Mutational analysis of a nanobody directed at a DUF47 family protein

The target is a DUF47 family protein from a Chlorobiaceae bacterium.

Target sequence: MRANDLIKTIGNVIVEVDVIRSSLGRNTSDRVHLDNVRDELDTCQRKIVRSFIDENTEDFKKHAAALKEVDKELCRTIDDMKKLTETLANLDRFVSAVGKIVALIV

Starting nanobody, numbered sequentially rather than by an antibody scheme: EVQLVESGGGLVQPGGSLRLSCAASGGTLSSRLVGWFRQAPGKEREFVAAIYPSSGNTAYADSVKGRFTISADNSKNTAYLQMNSLKPEDTAVYYCAKFSGFSDVDWGQGTLVTVSS

A model of the two together, with the target as the first chain:
Amino acid sequence: MRANDLIKTIGNVIVEVDVIRSSLGRNTSDRVHLDNVRDELDTCQRKIVRSFIDENTEDFKKHAAALKEVDKELCRTIDDMKKLTETLANLDRFVSAVGKIVALIV
Amino acid sequence: EVQLVESGGGLVQPGGSLRLSCAASGGTLSSRLVGWFRQAPGKEREFVAAIYPSSGNTAYADSVKGRFTISADNSKNTAYLQMNSLKPEDTAVYYCAKFSGFSDVDWGQGTLVTVSS
């Protein structure tokens, strides 16, 4: 996974988060959770777009592989509102994985 | 892969309406999520509207709620964006996108919408 692929993936997850949170009433705990996820992902994406990350380091490869695995689980659950609790957990894992990559910015 | 072609853009006065179309070929729109995005001059691309074609569930950016309506016609393999009460701030190139997975997204070429008196 290259940094440009990561930027696109984050953007696509933000779109899916926007879809879900638009269907939930404001001030519900799940809506607040999604709003926070959306804000964090937007911040992380902006940092990656405006920075340099060395894609050849073992740390980048490790965290990119972990993100790819979380991405598969998120894709499996995000379409089904009956699995919202699992989707929120997967979104938290996705945010965490993105944050570890952001930490590699010099 | 799936090819998307947007159409229906043009010049319209404030308060007017346009209907954008996003026709898919080489695959179906009914797989996951179809979205509309726009990019105004000097700005980043932003989310406008999305639909899950199989369930009909929709979502809209706050700036367009009540004015824009996304829909899909699976028999024509086409998604639509009905834009009413258009404002100069809606001026942008409008893109449709089909999401098959987070790393598997197909984009159209864009169609220009200009709202000016």

All structures and binding outcomes described here are computed, and none has been checked by experiment.

1. The first design applies Y52H/A59R/F102A/V105L to the starting nanobody, the initial incumbent. In CDR2, Tyr52 hydrogen-bonds to target Glu16, and Ala59 rests on target Val19. In CDR3, Val105 touches target Asn12, while Phe102 lies among target Asn12, Val13, Glu16, Asp71, Leu74, Cys75 and Ile78. The variant is predicted to bind worse. It has no reliable pose; removing the well-packed Phe102 ring is a plausible cause, but the four mutations cannot be separated.

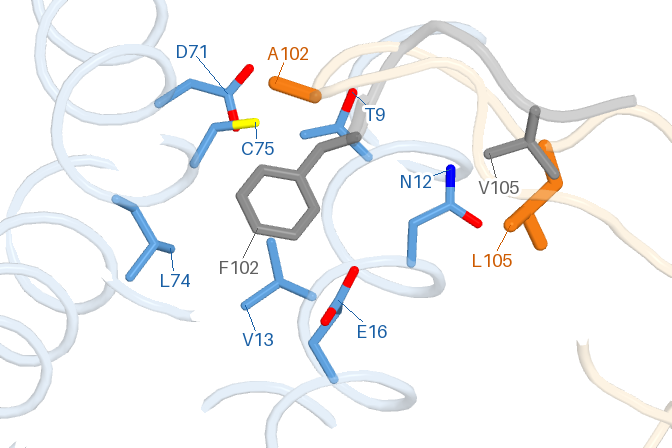
F102A and V105L are laid onto the earlier pose near target Asn12, Val13 and Asp71, with old side chains in gray, new ones in orange and target residues in blue. Dashes in these pictures mark polar contacts in a single prediction; the text counts only contacts that most of the models share.

2. L33P/Y52R/S100Y/V105T alters all three CDRs. The binder's Leu33 and Tyr52 both meet target Glu16 and Val19, with Tyr52 also reaching target Asp79. Its Ser100 has no persistent partner, and its Val105 touches target Asn12. The calculation disfavors this design and leaves its placement uncertain. Proline may distort CDR1, although any of the mutations could contribute.

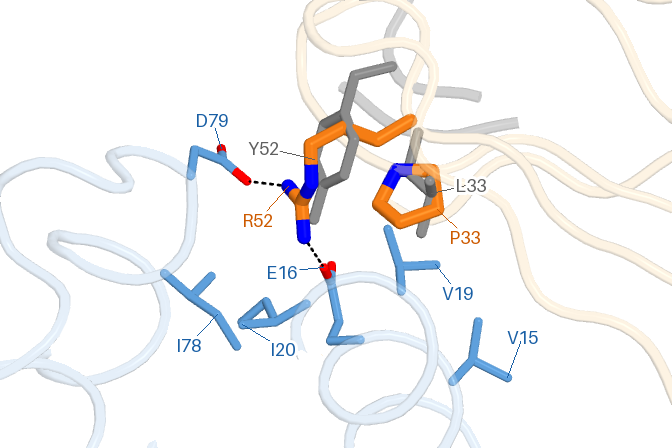
Y52R and L33P are shown with target Glu16, Val19 and Asp79.

3. R32N/A50W/F99E/F102T replaces the binder's Arg32, which forms salt bridges with target Glu16 and Asp79, and its Ala50, which grazes target Val19. It also removes the Phe99 ring from target Asn12 and Val15, and the Phe102 ring from the pocket around target Val13 and Leu74. The result is a predicted loss. No dependable complex emerges, perhaps because charge pairing and aromatic packing are given up together.

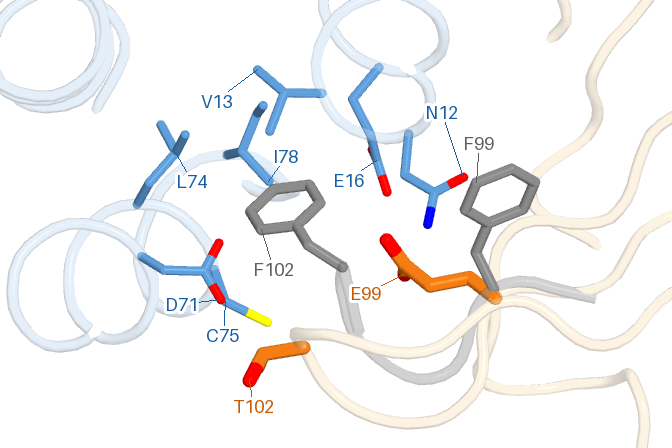
F102T and F99E are superimposed on the earlier pose beside target Asn12, Glu16 and Leu74.

4. L33I exchanges the CDR1 leucine lying against target Glu16 and Val19 for its isomer. This design underperforms in silico, and its binding mode is unresolved. Isoleucine keeps the size and hydrophobicity of leucine but branches closer to the backbone, a shape that may fit less well among the neighboring residues of the starting nanobody.

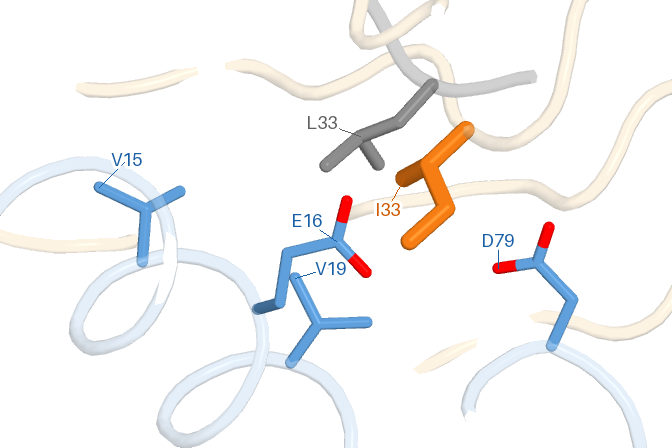
L33I appears with target Val15, Glu16, Val19 and Asp79.

5. L33I/Y52R/F102N/S103T changes the binder's Leu33 and Tyr52, both beside target Glu16 and Val19, along with Phe102 in its pocket and Ser103, which skims target Thr9. The design is predicted to bind far better and becomes the incumbent. Ile33 retains the leucine's contacts, Arg52 forms salt bridges with target Glu16 and Asp79, Asn102 hydrogen-bonds to target Asp71, and Thr103 rests against target Met1 and Thr9. Elsewhere, binder Asn57 and Ala59 gain contact with target Val19 and Asp18, respectively, while framework Phe37 leaves target Val15. Better pairing with the target's acidic groups probably helps. Since L33I alone and a combination containing Y52R are both disfavored, context may matter, and this comparison credits no single mutation.

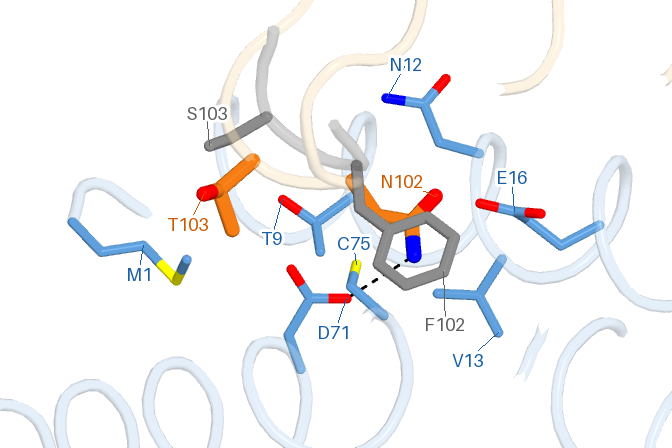
F102N and S103T are drawn with target Met1, Thr9, Asn12 and Asp71.

6. T103Y puts an aromatic ring in place of the CDR3 threonine that contacts target Met1 and Thr9. A large predicted loss follows. The variant cannot be placed with confidence, which suggests that tyrosine is too bulky for a site that accommodates serine or threonine.

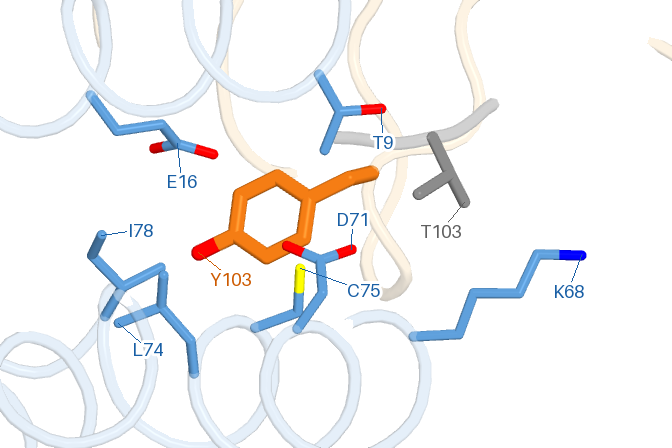
T103Y is overlaid on the earlier pose near target Thr9, Lys68 and Asp71.

7. I33S substitutes a small polar residue for the binder isoleucine that sits against target Glu16 and Val19. The calculation strongly disfavors it and yields no trustworthy pose. Serine probably offers too little nonpolar surface to cover the target's valine and the aliphatic part of its glutamate.

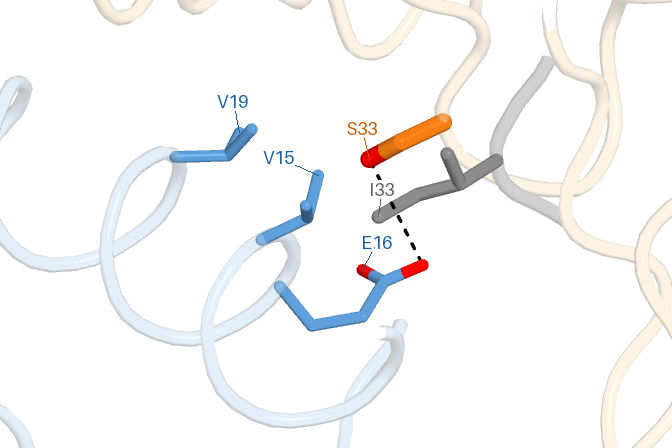
I33S is shown beside target Val15, Glu16 and Val19.

8. In the incumbent, CDR3 residue Phe99 spans target Asn12, Val15 and Glu16, and F99H replaces its ring with an imidazole. The mutation is predicted to be highly deleterious. With no reliable complex to inspect, the likely explanation is that a smaller, more polar ring is a poor partner for the hydrophobic side chain of target Val15.

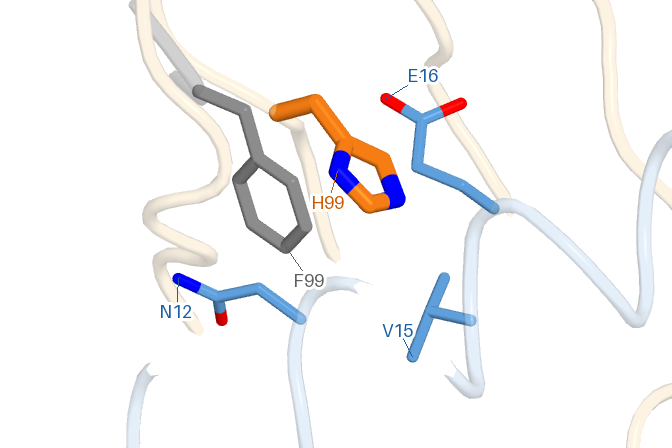
F99H is shown with target Asn12, Val15 and Glu16.

9. F99L replaces the same phenylalanine, over target Asn12, Val15 and Glu16, with an aliphatic side chain. This variant is predicted to bind worse than the incumbent. Leu99 still touches target Asn12 but no longer reaches the other two residues. The penalty is milder than with histidine, suggesting that hydrophobicity matters here and that the reach of the phenyl ring adds to it.

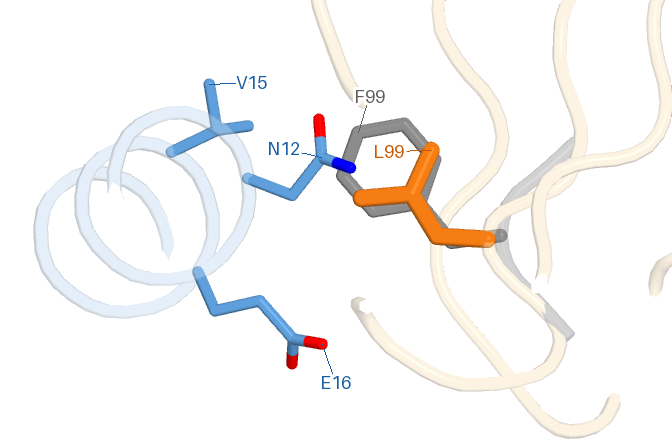
F99L is drawn against target Asn12, Val15 and Glu16.

10. A59G removes the methyl group with which the binder's Ala59 contacts target Asp18 and Val19. The design underperforms by a wide margin in silico, and its orientation on the target is uncertain. Even this small side chain may supply important packing, and glycine could also loosen the CDR2 backbone.

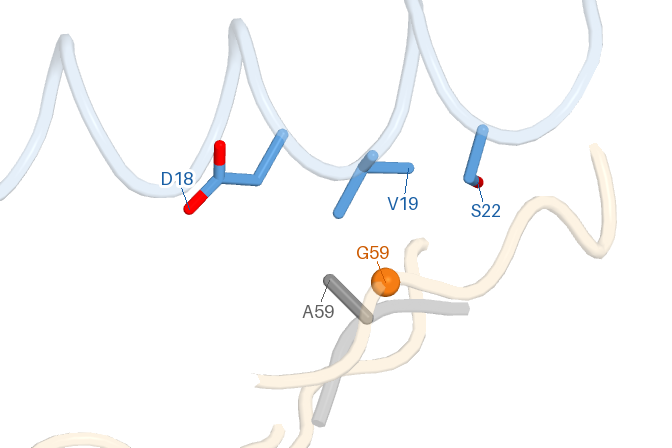
A59G appears beside target Asp18, Val19 and Ser22.

11. N102F restores the starting residue in place of the binder's Asn102, which hydrogen-bonds through its backbone to target Asn12 and Asp71 and through its side chain to the latter. The reversion is disfavored by the calculation. Phe102 regains target Leu74, Cys75 and Ile78 but makes no hydrogen bond to Asp71, and binder Asn57 loses target Val19. In this background, satisfying the target's carboxylate appears to be worth more than wider hydrophobic contact.

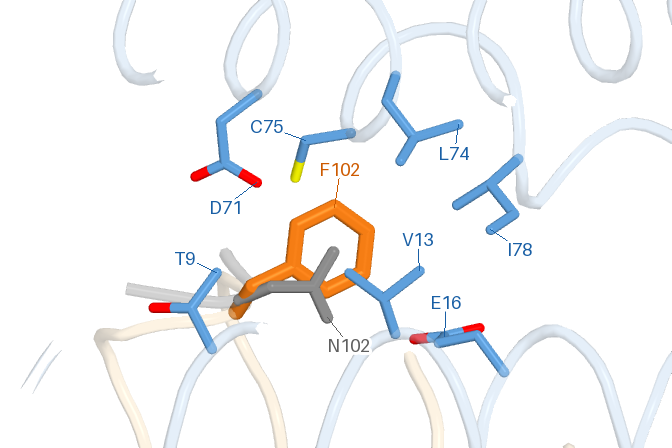
N102F is shown among target Val13, Asp71, Leu74, Cys75 and Ile78.

12. S31G/T58R/A59K/F99W affects several parts of the binder's surface. Ser31 lightly brushes target Asp79, the Thr58 backbone hydrogen-bonds to target Ser22, Ala59 meets target Asp18 and Val19, and Phe99 covers target Asn12, Val15 and Glu16. Predicted binding is far worse, with no well-defined pose. Crowding by lysine or tryptophan is plausible, but neither mutation is tested alone.

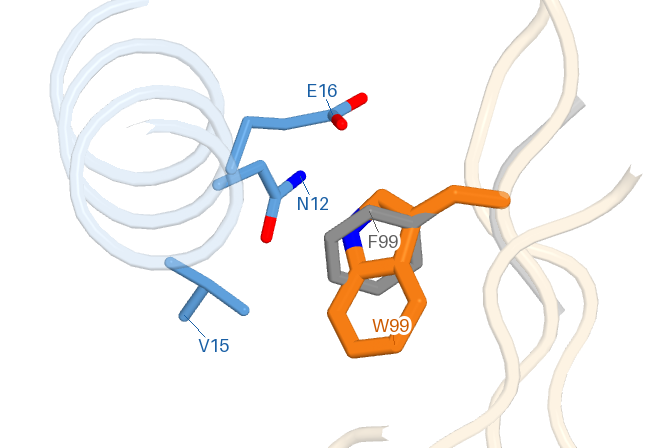
F99W is laid onto the earlier pose beside target Asn12, Val15 and Glu16.

13. N102Y introduces a phenol where the binder's asparagine lies against target Asn12, Val13 and Glu16 and bonds to target Asp71. The outcome is a large predicted loss, and the complex is poorly determined. Because phenylalanine can occupy this pocket, the added hydroxyl may make the side chain too long, so that it cannot bond from a suitable position.

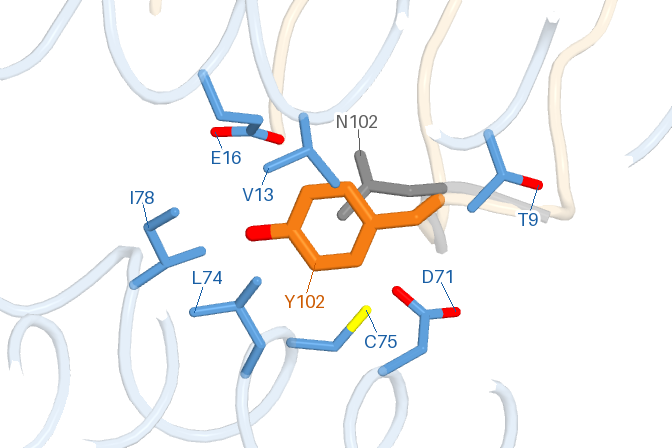
N102Y is drawn with target Val13, Glu16, Asp71 and Leu74.

14. S100V changes a CDR3 serine that has no lasting contact with the target. The design outperforms the incumbent in silico and replaces it. Val100 has no steady partner either, so its contacts do not explain the gain. One possibility is that a β-branched residue restricts the loop to a shape that presents its neighbors well.

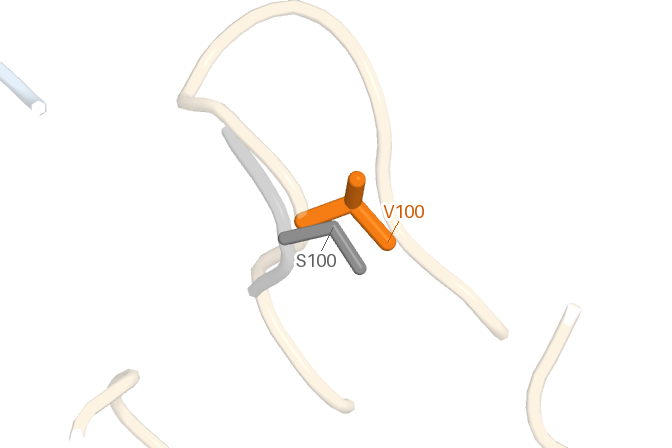
S100V is shown with no target residue near enough to be drawn.

15. S31T/I33V/F99Y/N102Q makes four conservative exchanges. In the incumbent, Ser31 now hydrogen-bonds to target Asp79, Ile33 contacts target Val15, Glu16 and Val19, Phe99 covers target Asn12, Val15 and Glu16, and Asn102 bonds to target Asp71. Together the mutations are strongly disfavored by the calculation. No credible pose is obtained, perhaps because small changes in size accumulate at closely fitted positions.

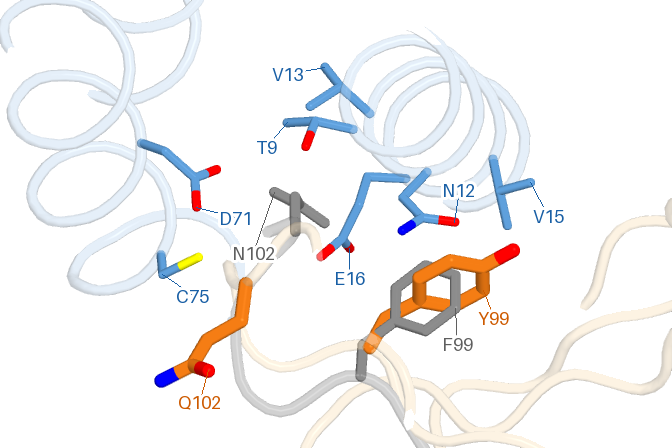
N102Q and F99Y are superimposed on the earlier pose near target Asn12, Val15, Glu16 and Asp71.

16. S31T alone adds a methyl group to the CDR1 serine that bonds to target Asp79. The mutation is predicted to be roughly neutral, and the incumbent keeps its serine. Thr31 only grazes the aspartate, so the hydrogen bond seems dispensable. The loss in design 15 therefore probably involves its other mutations.

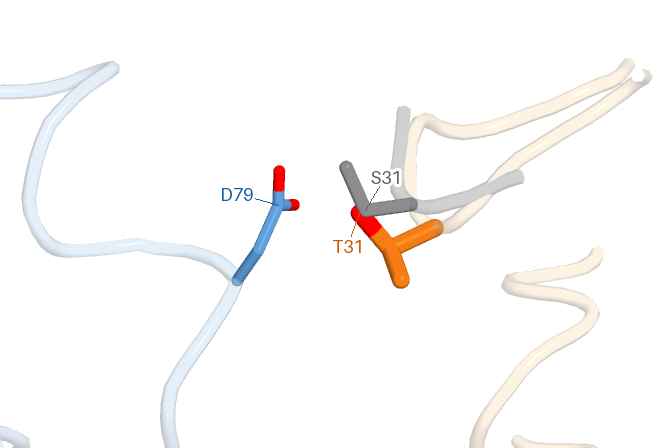
S31T is shown next to target Asp79.

17. I33W places an indole where the binder's isoleucine meets target Val15, Glu16 and Val19. This design is predicted to bind far worse. The nanobody shifts, and Trp33 keeps only target Val19. Binder Arg32, Phe37 and Phe47 pick up contacts, but Arg52 loses its salt bridge to target Glu16, Ser31 leaves target Asp79, and Phe47 leaves target Val15. The large ring seems to push its neighbors out of register.

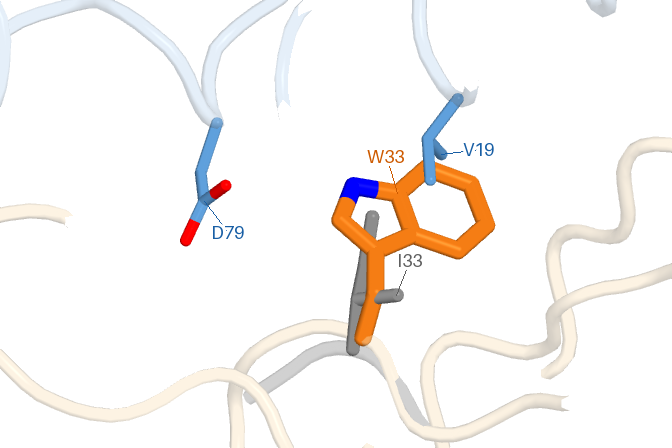
I33W is shown near target Val19 and Asp79, with the old binder laid onto the new pose.

18. N102H exchanges the binder amide that bonds to target Asp71, and touches target Asn12, Val13 and Glu16, for an imidazole. The calculation favors this design, which becomes the incumbent. His102 hydrogen-bonds to both target Glu16 and Asp71 and reaches target Leu74 and Cys75, while its backbone keeps the bond to Asn12 but loses that to Asp71. Binder Arg32 takes over from Arg52 in packing against target Asp79, and Ile33 loses target Val15. Histidine plausibly combines the polar bonding of asparagine with some of the packing of phenylalanine.

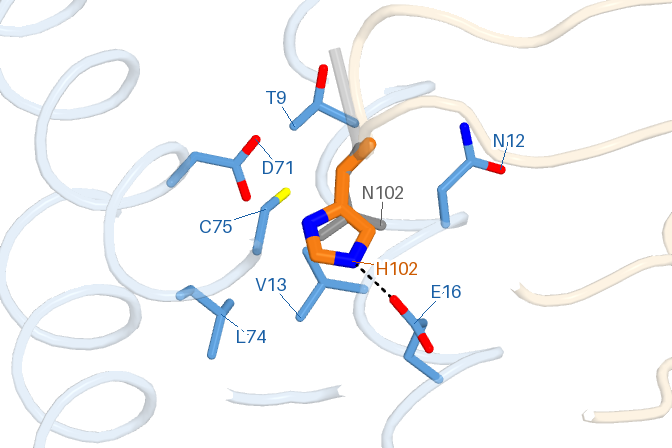
N102H is drawn among target Asn12, Glu16, Asp71, Leu74 and Cys75.

19. T103R gives a long, positively charged side chain to the binder position that rests on target Thr9. It is predicted to be strongly deleterious. Arg103 trades that contact for a salt bridge with target Asp71, and binder Arg32 stops packing against target Asp79. The new charge pair may add little because His102 already engages the same carboxylate, and, as with tyrosine, bulk seems poorly tolerated here.

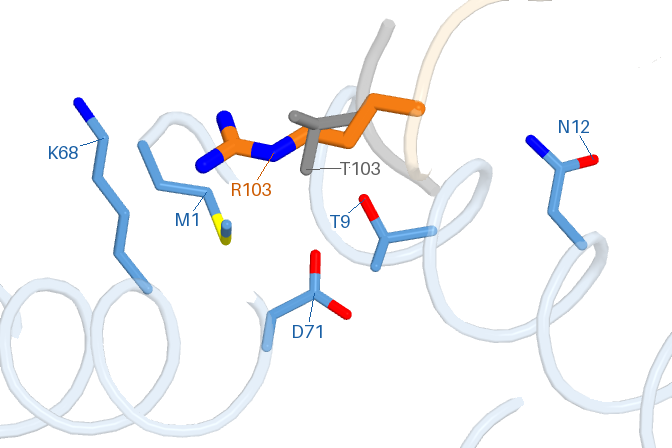
T103R appears with target Thr9, Asn12, Lys68 and Asp71.

The best design overall is design 18, which carries L33I/Y52R/S100V/F102H/S103T relative to the starting nanobody. It is predicted to bind far better than the start, although confidence in its modelled interface is only moderate.

Final sequence: EVQLVESGGGLVQPGGSLRLSCAASGGTLSSRIVGWFRQAPGKEREFVAAIRPSSGNTAYADSVKGRFTISADNSKNTAYLQMNSLKPEDTAVYYCAKFVGHTDVDWGQGTLVTVSS

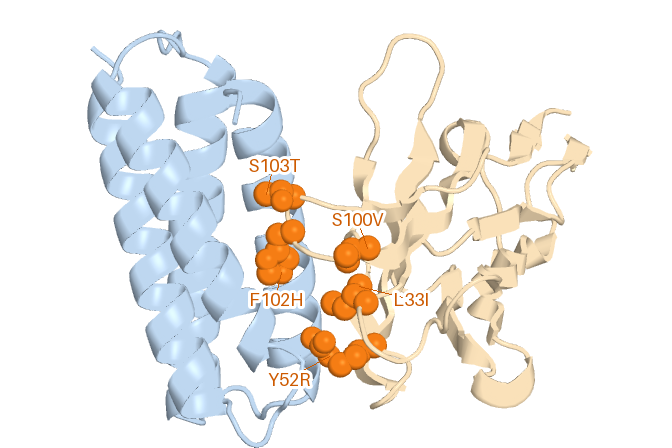
The whole final complex is shown with the target in pale blue, the binder in pale orange and the side chains that differ from the start as orange spheres.

The predictions favor a binder that pairs with the target's acidic residues while fitting closely along the helix that bears Asn12, Val15 and Val19. Arginines at binder positions 32 and 52 form salt bridges with target Glu16 and Asp79, though neither is tested in isolation. Position 102 prefers a compact hydrogen-bond donor facing target Asp71, with histidine ahead of asparagine and asparagine ahead of phenylalanine.

Nonpolar packing is favored when it is matched in size: isoleucine at binder position 33, in the company of the other retained mutations, phenylalanine at 99 and alanine at 59. Framework Phe47 against target Val15 and the binder's Thr58 backbone bond to target Ser22 support this arrangement. A small residue such as threonine suits position 103, valine is favored at 100 without a steady contact, and position 31 accepts serine or threonine.

The calculations argue against serine or tryptophan at 33, glycine at 59, histidine or leucine at 99, tyrosine at 102, and large side chains at 103, even one that adds a salt bridge.